Target, large ribosomal subunit protein uL22 from the Parcubacteria group: MKAILNNYRQAPRKVRLAADFLRGQMVVDAEAQLDALTKKASPILKKLLASAVANAVHNNKVEKAKLFIKEIAVDKGLVMKRFFPGAHGRAYPLRRKNSHIKLVLGVKE

Starting design, a 64-residue minibinder: SYLDMLFTRAAFRPVGEKMRATDDKDEIVDYIEDVIELLEEQGTPALYRTARTLKRLKRRVENQ

A model of the two together, with the target as the first chain:
């Protein structure tokens, strides 16, 4: 029961803070917190959580009320190390700070 | 309120984990400041109290 978001543009520091707040919480509580948070990292995490819940309900027939956030990990995204082909006279890698988010749900007994 | 309790508990646990994960005082202070900002943006009296507690913790870390 998981959802992954790769290479989104939001700064990992703010997303990691929000993820840290959600870790270990029941899904219904996490949704309430995300609704109350300001608009920074909340929409991305809301979408990711909704996707993970849909997967759990569809595939595992689990009641939403029993779902909790077992793991949420925000890694530094891949630094996009590529040369700009054909467009520039330089070979410097272009670096962007992207985030990868992995969300894993568990079921409370 | 129940939501205020959730934010308060969710604030202290990750601060503690950050302090155990690193000895870099500047990194710890920056993280605590981020948590304070988030709590104050919610604007409730309970979360302002939590933010004040974290401000005292931040100052203690700065002075170590």
């Amino acid at each position: 029961m998981k959802a992954i978001l790769n290479n989104y543009r939001q700064a990992p520091r703010k997303v990691r803070l929000a993820a840290d707040f959600l870790r270990g919480q029941m899904v219904v509580d996490a949704e309430a917190q995300l609704d109350a948070l300001t608009k920074k990292a909340s929409p991305i995490l809301k979408k990711l959580l909704a996707s993970a819940v849909a997967n759990a309900v569809h595939n595992n027939k689990v009641e939403k009320a029993k779902l909790f956030i077992k793991e949420i990990a925000v890694d530094k995204g891949l630094v996009m190390k590529r040369f700009f082909p054909g467009a520039h006279g330089r070979a410097y890698p272009l670096r962007r700070k992207n985030s990868h988010i992995k969300l894993v749900l568990g079921v409370k007994e | 309120s129940y939501l205020d309790m959730l934010f308060t508990r969710a604030a202290f646990r990750p601060v503690g984990e950050k302090m155990r994960a690193t000895d870099d005082k500047d990194e710890i202070v920056d993280y605590i400041e981020d948590v304070i900002e988030l709590l104050e943006e919610q604007g409730t009296p309970a979360l302002y109290r939590t933010a004040r507690t974290l401000k005292r913790l931040k100052r203690r870390v700065e002075n170590q």

The site on the target is largely helical. It offers hydrophobic side chains at Leu17, Phe21 and Leu37, positive charges at Arg13 and Lys14, and negative charges at Asp20 and Asp29. The binder faces it with its first two helices.

All structures and binding changes here are computer predictions, with nothing measured in the lab. Each mutant is built from the current lead, initially the starting design, and its substitutions are kept only if it outperforms that lead. Substitutions always refer to the binder.

## Mutant 1: positions 2, 10, 21 and 31

We begin with Tyr2→Lys + Ala10→Gly + Ala21→Glu + Tyr31→Lys. Tyr2 packs against and hydrogen-bonds to target Asp29, while Tyr31 rests on target Leu17 and hydrogen-bonds to Asp20. Ala10 touches target Phe21, and Ala21 has no steady partner.

The mutant scores far below the starting design, and no reliable bound arrangement emerges. Losing both tyrosines is a plausible cause: lysine can pair with aspartate, but lacks a ring's broad packing surface.

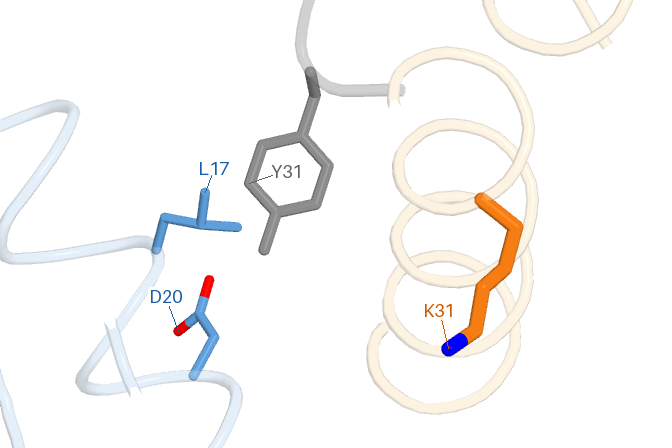
Tyr31→Lys overlaid on the earlier pose near target Leu17 and Asp20, with the old side chain gray, the new one orange and target residues blue. The close-ups each come from a single predicted structure, whose polar contacts are dashed; the discussion ignores those that don't recur across predictions.

## Mutant 2: positions 7, 11, 37 and 42

Next comes Phe7→His + Ala11→Ser + Glu37→Asp + Gln42→Phe. Phe7 lies against target Phe21, Gln33, Ala36 and Leu37, and Ala11 also meets Phe21. Glu37 forms a salt bridge with target Lys14, while Gln42 only grazes residues 36 to 38 of the target.

It underperforms heavily in silico, with no dependable placement on the target. Polar groups at positions 7 and 11 may suit the hydrophobic patch poorly, though no substitution is tested alone.

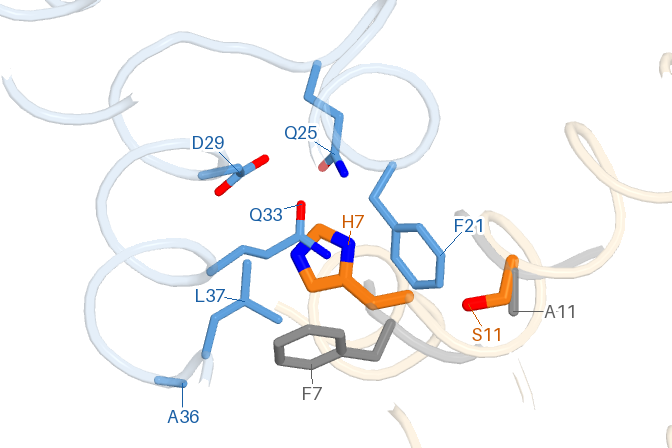
Phe7→His and Ala11→Ser overlaid on the earlier pose, with target Phe21, Gln33, Ala36 and Leu37.

## Mutant 3: positions 14, 37, 38 and 39

This mutant carries Pro14→Gly + Glu37→Ile + Leu38→Ala + Leu39→Val. Pro14 sits against target Asp20, and Glu37 pairs with Lys14. Leu38 spans target Leu17, Phe21 and Leu37, while Leu39 brushes Phe21.

It scores far below the current lead, and the model cannot settle on a complex. Trimming Leu38 probably leaves a hollow over the target's hydrophobic residues, although the other changes may contribute.

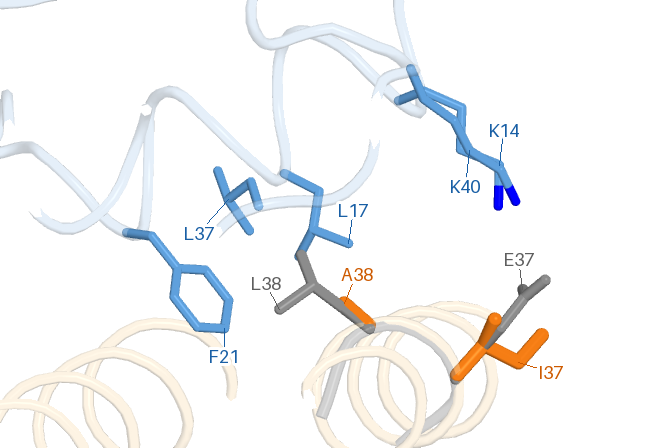
Leu38→Ala and Glu37→Ile overlaid on the earlier pose, with target Lys14, Leu17, Phe21 and Leu37.

## Mutant 4: position 14

Pro14→Ile alters a residue in the first helix whose only partner is target Asp20.

The mutant outperforms the starting design by a wide margin in silico and becomes the current lead. Ile14 keeps the Asp20 contact and also reaches target Phe21. That extra hydrophobic packing is a likely source of the gain. Replacing proline also restores a backbone amide hydrogen, which may steady the helix.

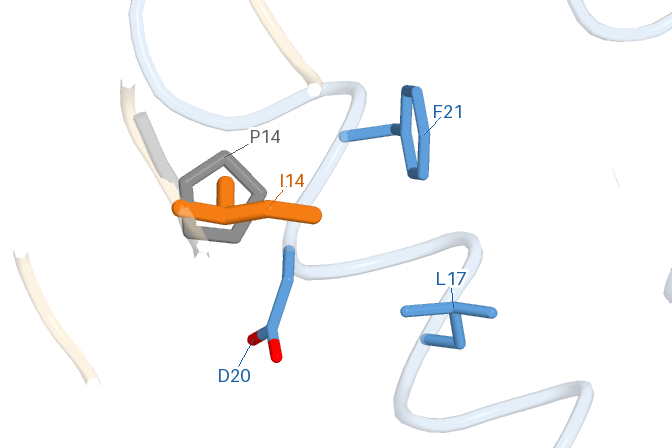
Pro14→Ile beside target Leu17, Asp20 and Phe21.

## Mutant 5: position 41

Glu41→Thr changes a residue in the second helix that has no consistent target contact.

The mutant scores level with the current lead and is not kept. Thr41 just skims target Thr38, which suggests that little is lost or gained at this edge.

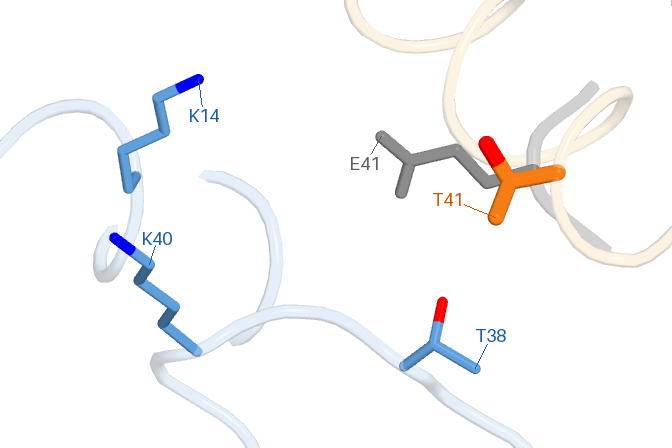
Glu41→Thr near target Lys14, Thr38 and Lys40.

## Mutant 6: positions 7, 35, 37 and 41

Here the substitutions are Phe7→Met + Val35→Thr + Glu37→Phe + Glu41→Ala. Phe7 and Val35 both meet target Phe21, with Phe7 also covering Gln33, Ala36 and Leu37. Glu37 pairs with target Lys14, and Glu41 is free.

This combination underperforms in silico. Met7 retains only target Phe21 and Gln33, Thr35 merely brushes Leu17, and neither Phe37 nor Ala41 finds a partner. Binder Leu39 also loses its hold on Phe21, so thinner coverage of the hydrophobic patch may be responsible.

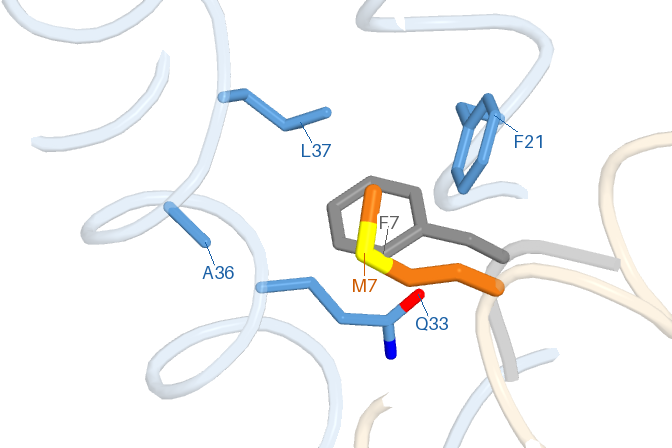
Phe7→Met with target Phe21, Gln33, Ala36 and Leu37.

## Mutant 7: positions 10, 13, 34 and 37

Now consider Ala10→Tyr + Arg13→Phe + Asp34→Asn + Glu37→Gly. Ala10 touches target Phe21. In the current lead, binder Arg13 hydrogen-bonds to the backbone of target Asp20, Phe21 and Arg23, despite that arginine's like charge. Asp34 and Glu37 form salt bridges with target Arg13 and Lys14, respectively.

The mutant scores far below the current lead. Tyr10 packs against target Phe21 and Gln25, and Asn34 still hydrogen-bonds to target Arg13, but Phe13 and Gly37 make no lasting contact, and Leu39 leaves Phe21. The added packing apparently cannot offset the lost backbone bonds and charge pairs.

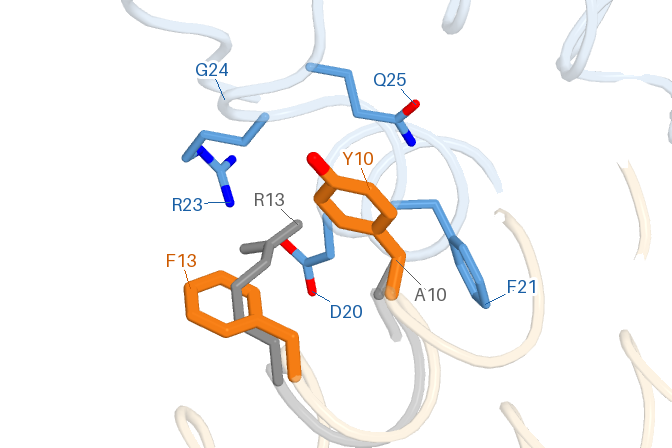
Ala10→Tyr and Arg13→Phe near target Asp20, Phe21, Arg23 and Gln25.

## Mutant 8: position 6

Leu6→Arg replaces a side chain lying against target Asp29 and Gln33.

The mutant underperforms the current lead in silico. Arg6 forms a salt bridge with Asp29, and its backbone hydrogen-bonds to Gln33. Elsewhere, Leu38 gains target Lys39, while Glu37 loses Lys14 and Leu39 loses Phe21. Compact nonpolar packing seems to serve position 6 better than a charge pair, which carries the cost of shedding water.

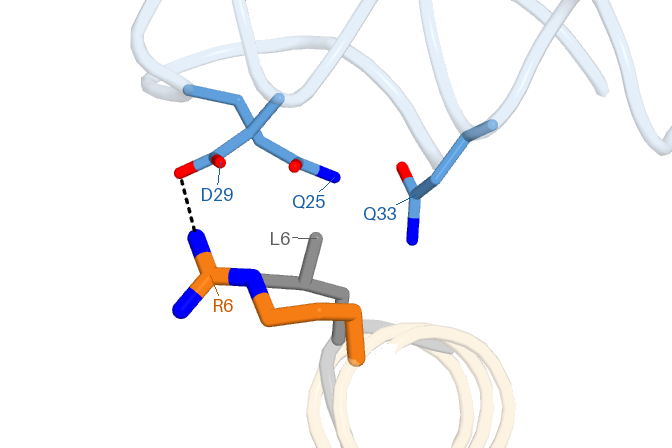
Leu6→Arg with target Gln25, Asp29 and Gln33.

## Mutant 9: positions 7, 13, 34 and 41

This mutant combines Phe7→Tyr + Arg13→Ser + Asp34→Asn + Glu41→Asp. Phe7 sits in the patch around target Phe21, and binder Arg13 bonds to the target backbone. Asp34 pairs with target Arg13, while Glu41 has no partner.

It scores below the current lead. Tyr7 packs against target Phe21 and Gln33 and bonds to the latter's backbone, but gives up Ala36 and Leu37. Ser13 is out of contact, Asn34 nearly so, and Glu37 loses target Lys14. These losses probably outweigh a new salt bridge from Asp41 to target Lys39.

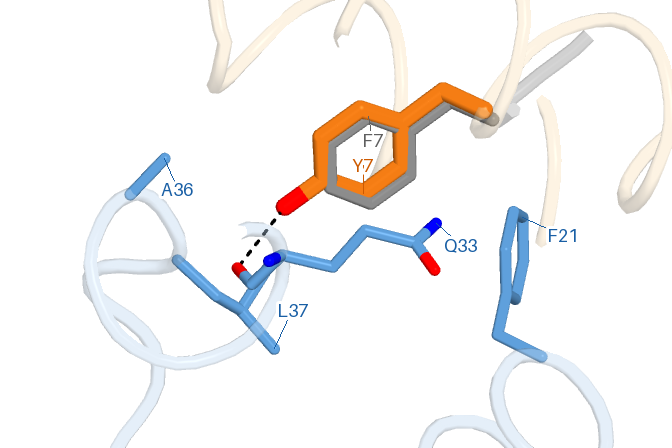
Phe7→Tyr among target Phe21, Gln33, Ala36 and Leu37.

## Mutant 10: position 16

Gly16→Ala adds a methyl group in the first helix, at a position with no steady target contact.

In silico, the mutant roughly matches the current lead, which stays. Ala16 makes no contact either. Alanine generally favors helices more than glycine does, but no benefit shows here.

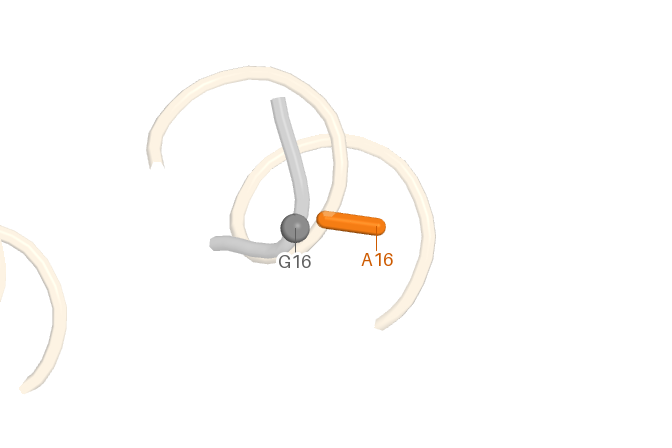
Gly16→Ala, with no target residue close enough to draw.

## Mutant 11: positions 13, 17, 31 and 41

In Arg13→Glu + Glu17→Ala + Tyr31→Gln + Glu41→Asp, two of the original residues engage the target. Binder Arg13 bonds to its backbone, and Tyr31 contacts its Leu17 and Asp20. Neither glutamate has a regular partner.

The result scores below the current lead. Glu13 and Ala17 engage nothing, and Gln31 only grazes target Leu17. Asp41 again pairs with target Lys39, but Val35 loses Phe21 and Glu37 loses Lys14. Glutamate cannot donate hydrogen bonds as arginine does, which, along with the missing tyrosine ring, may explain the drop.

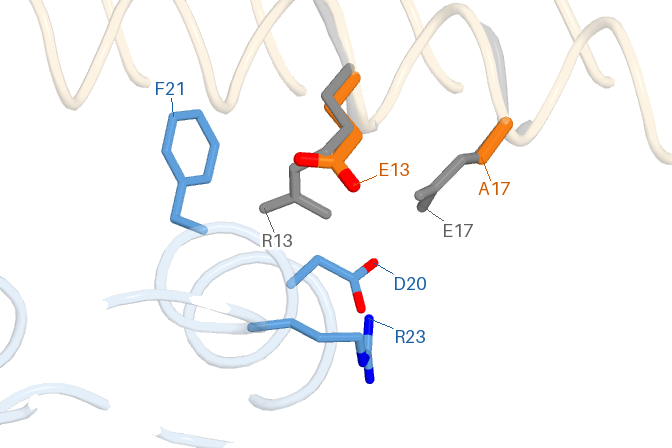
Arg13→Glu and Glu17→Ala, with target Asp20, Phe21 and Arg23.

## Mutant 12: positions 7, 34, 35 and 41

The substitutions are Phe7→Leu + Asp34→Leu + Val35→Leu + Glu41→Leu. Phe7 and Val35 flank target Phe21, Asp34 pairs with target Arg13, and Glu41 is unengaged.

The mutant underperforms sharply in silico. Leu7 reaches only target Phe21 and Gln33, Leu34 trades the salt bridge for packing, Leu35 meets Leu17 and Phe21, and Leu41 finds nothing. Binder Ala11, Glu37 and Leu38 each lose a contact. Hydrophobicity seems to be no substitute for matching shape and charge.

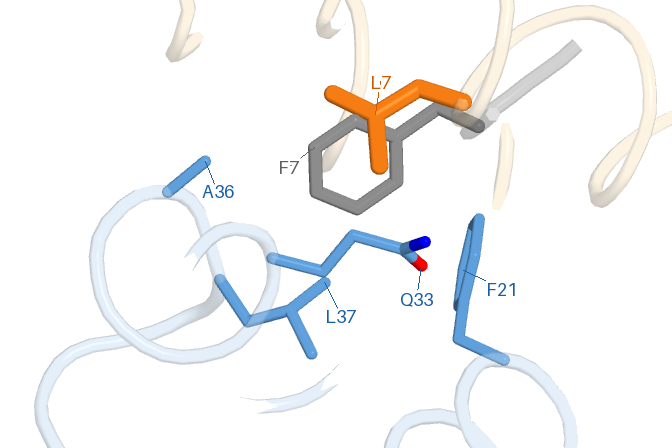
Phe7→Leu with target Phe21, Gln33, Ala36 and Leu37.

## Mutant 13: position 6

Leu6→Ile swaps the residue resting on target Asp29 and Gln33 for its isomer.

The mutant scores about even with the current lead and is set aside. Ile6 keeps both contacts, so either aliphatic shape appears to fit. The salt bridge from Glu37 to target Lys14 disappears without evident cost, suggesting it is dispensable.

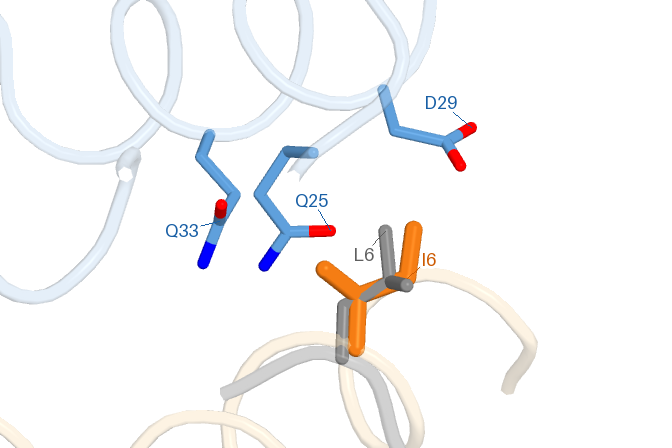
Leu6→Ile beside target Gln25, Asp29 and Gln33.

## Mutant 14: positions 3, 10, 12 and 21

This time the change is Leu3→Val + Ala10→Gly + Phe12→Tyr + Ala21→Glu. Leu3 packs against target Ala32 and Gln33, and Ala10 against Phe21. Phe12 and Ala21 have no steady partners.

The mutant outperforms the current lead in silico and takes its place, carrying all four substitutions forward. Val3 keeps only target Ala32, Gly10 hardly reaches Phe21, and Tyr12 and Glu21 stay out of contact. Leu39 also leaves Phe21. These contacts do not explain the gain, and no single substitution can be credited. Ala10→Gly and Ala21→Glu also appeared in mutant 1, which strengthens the suspicion that its lost tyrosines were the problem.

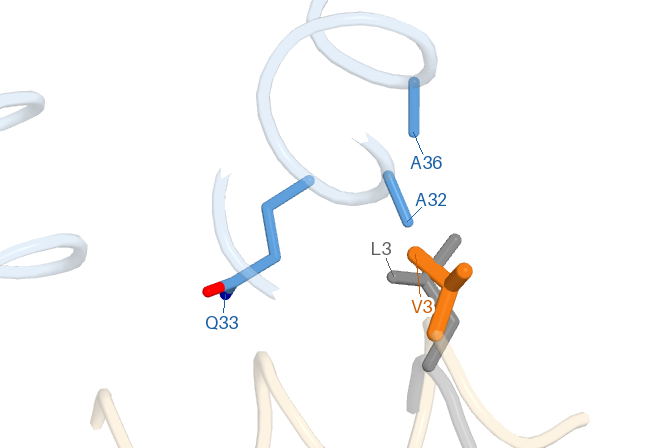
Leu3→Val near target Ala32, Gln33 and Ala36.

## Mutant 15: positions 2, 34, 37 and 41

Next is Tyr2→Ser + Asp34→Phe + Glu37→Met + Glu41→Leu. Tyr2 holds target Asp29, while Asp34 and Glu37 pair with target Arg13 and Lys14. In the current lead, Glu41 also packs and forms a salt bridge with target Lys39.

The mutant scores far below that lead. Phe34 lies across target Arg13, Lys14 and Leu17, and Leu41 meets Lys40, but Ser2 and Met37 are unengaged. Binder Asp30 picks up target Arg13, while binder Arg13 loses its bond to Arg23. Stripping the acids and the tyrosine probably costs more than the new contacts return.

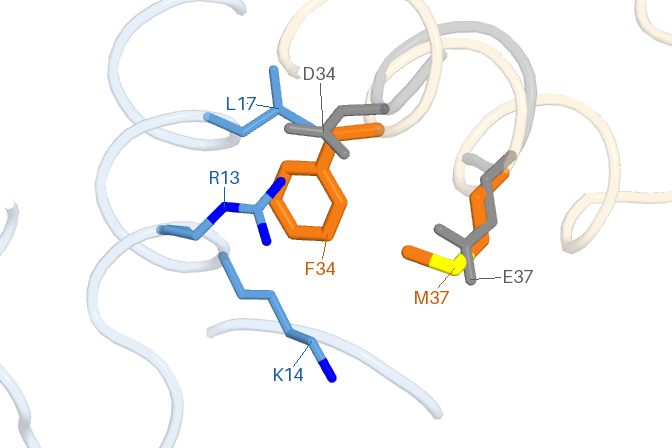
Asp34→Phe and Glu37→Met with target Arg13, Lys14 and Leu17.

## Mutant 16: position 7

Phe7→Ser changes a residue that now packs against target Phe21, Gln33 and Leu37.

The mutant underperforms in silico. Ser7 offers only a hydrogen bond to Gln33. Binder Gln42 gains target Ala36, but Leu6 loses Gln33 and Glu41 no longer packs against Lys39. As a lone substitution, this is direct evidence that Phe7 contributes to predicted binding, presumably by covering the hydrophobic patch.

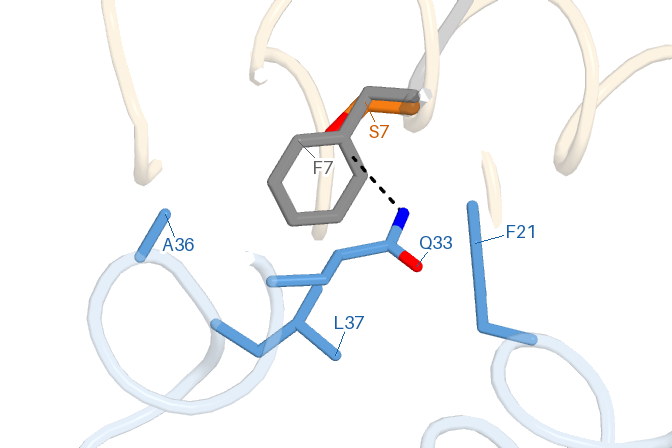
Phe7→Ser with target Phe21, Gln33, Ala36 and Leu37.

## Mutant 17: positions 3, 7, 34 and 35

This mutant carries Val3→Ile + Phe7→Tyr + Asp34→Ile + Val35→Asn. Val3 touches target Ala32, Phe7 covers Phe21, Gln33 and Leu37, and Asp34 pairs with target Arg13. Val35 now only brushes target Leu17 and Phe21.

It scores far below the current lead. Ile3 adds target Ala36, Tyr7 keeps its packing and bonds to the Gln33 backbone, and Asn35 remains marginal. Ile34 turns to target Leu17, abandoning the salt bridge. Binder Leu39 and Gln42 gain contacts, while Ala11, Tyr31 and Glu37 lose some. The missing acid and a polar asparagine beside the hydrophobic patch are plausible causes.

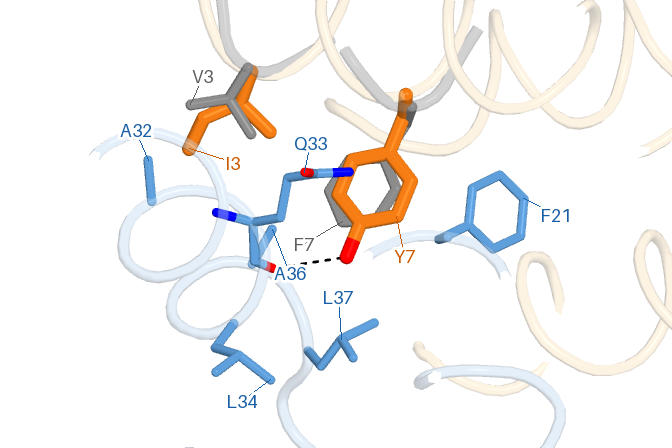
Phe7→Tyr and Val3→Ile near target Phe21, Ala32, Gln33, Ala36 and Leu37.

## Mutant 18: positions 6, 7, 14 and 34

Consider Leu6→Glu + Phe7→Leu + Ile14→Phe + Asp34→Glu. Leu6 rests on target Asp29 and Gln33, Phe7 on Phe21, Gln33 and Leu37, and Ile14 on Asp20 and Phe21. Asp34 pairs with target Arg13.

The mutant underperforms severely in silico, and its placement on the target is uncertain. Glu6 would put a negative charge beside target Asp29, and reshaping two residues around Phe21 may spoil the fit.

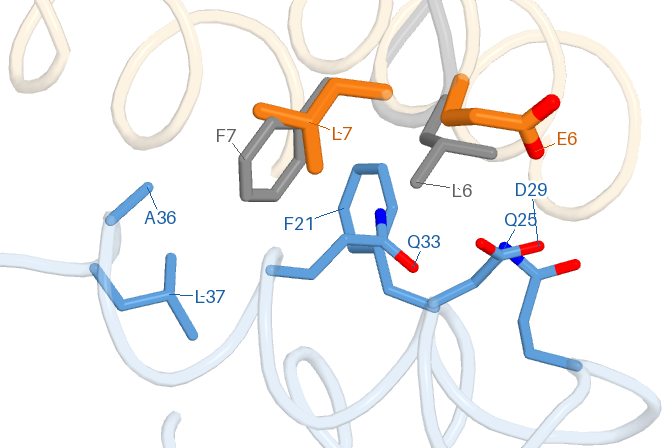
Phe7→Leu and Leu6→Glu overlaid on the earlier pose, with target Phe21, Asp29, Gln33 and Leu37.

## Mutant 19: positions 2, 30, 34 and 41

Here we have Tyr2→Arg + Asp30→Lys + Asp34→Pro + Glu41→Lys. Tyr2 contacts target Asp29. Asp30 grazes target Arg13, Asp34 pairs with it, and Glu41 pairs with target Lys39.

This mutant scores far below the current lead. Arg2 forms a salt bridge with target Asp29 and Lys41 meets Lys40, but Lys30 has no partner and Pro34 only skims Leu17. Glu37 loses target Lys14, and Gln42 loses Leu37. Lysines facing a positive surface, together with a proline inside the second helix, are likely liabilities.

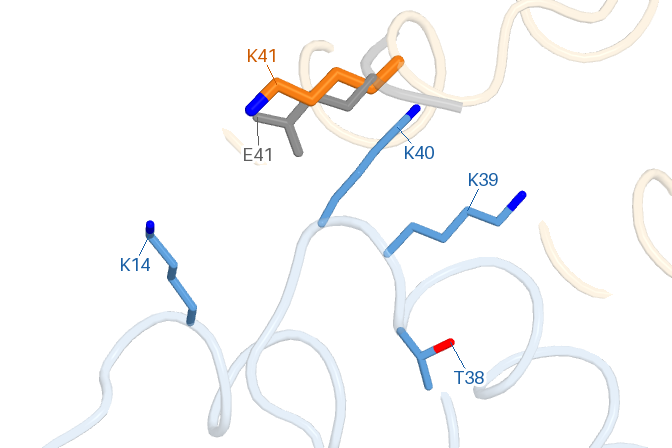
Glu41→Lys near target Lys14, Thr38, Lys39 and Lys40.

## The resulting design

The best design overall is mutant 14, carrying Leu3→Val + Ala10→Gly + Phe12→Tyr + Pro14→Ile + Ala21→Glu. It far outperforms the starting design in silico, and its interface is predicted with confidence.

Final sequence: SYVDMLFTRGAYRIVGEKMRETDDKDEIVDYIEDVIELLEEQGTPALYRTARTLKRLKRRVENQ

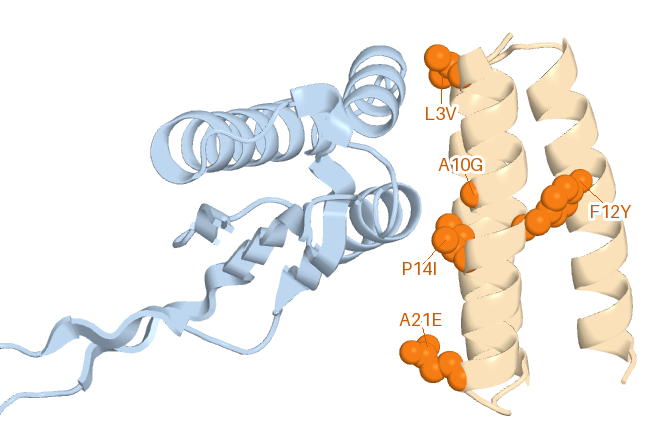
The final complex, with the target pale blue, the binder pale orange and side chains that differ from the start shown as orange spheres.

## What this target wants

The predictions favor close hydrophobic packing around target Phe21 and its neighbors Leu17 and Leu37, supplied by binder Phe7, Ala11, Ile14 and Leu38. Single substitutions support isoleucine over proline at position 14 and phenylalanine over serine at 7. Beside target Asp29 and Gln33, position 6 does equally well with leucine or isoleucine, and worse with arginine.

Around this core, the favored designs keep Tyr2 and Tyr31, each hydrogen-bonded to a target aspartate, binder Arg13 bonded to the target backbone, and Asp34 paired with target Arg13. Every mutant that changes one of these underperforms, though always with other substitutions present. Glu37 and Glu41 complement target Lys14 and Lys39, but seem less essential.

The predictions discourage small or polar residues in the core, charges at position 6, and wholesale replacement of the second helix's acids with hydrophobic or basic side chains. They also caution against judging a substitution by its new salt bridge or hydrogen bond alone, since that bond may not repay the packing it displaces.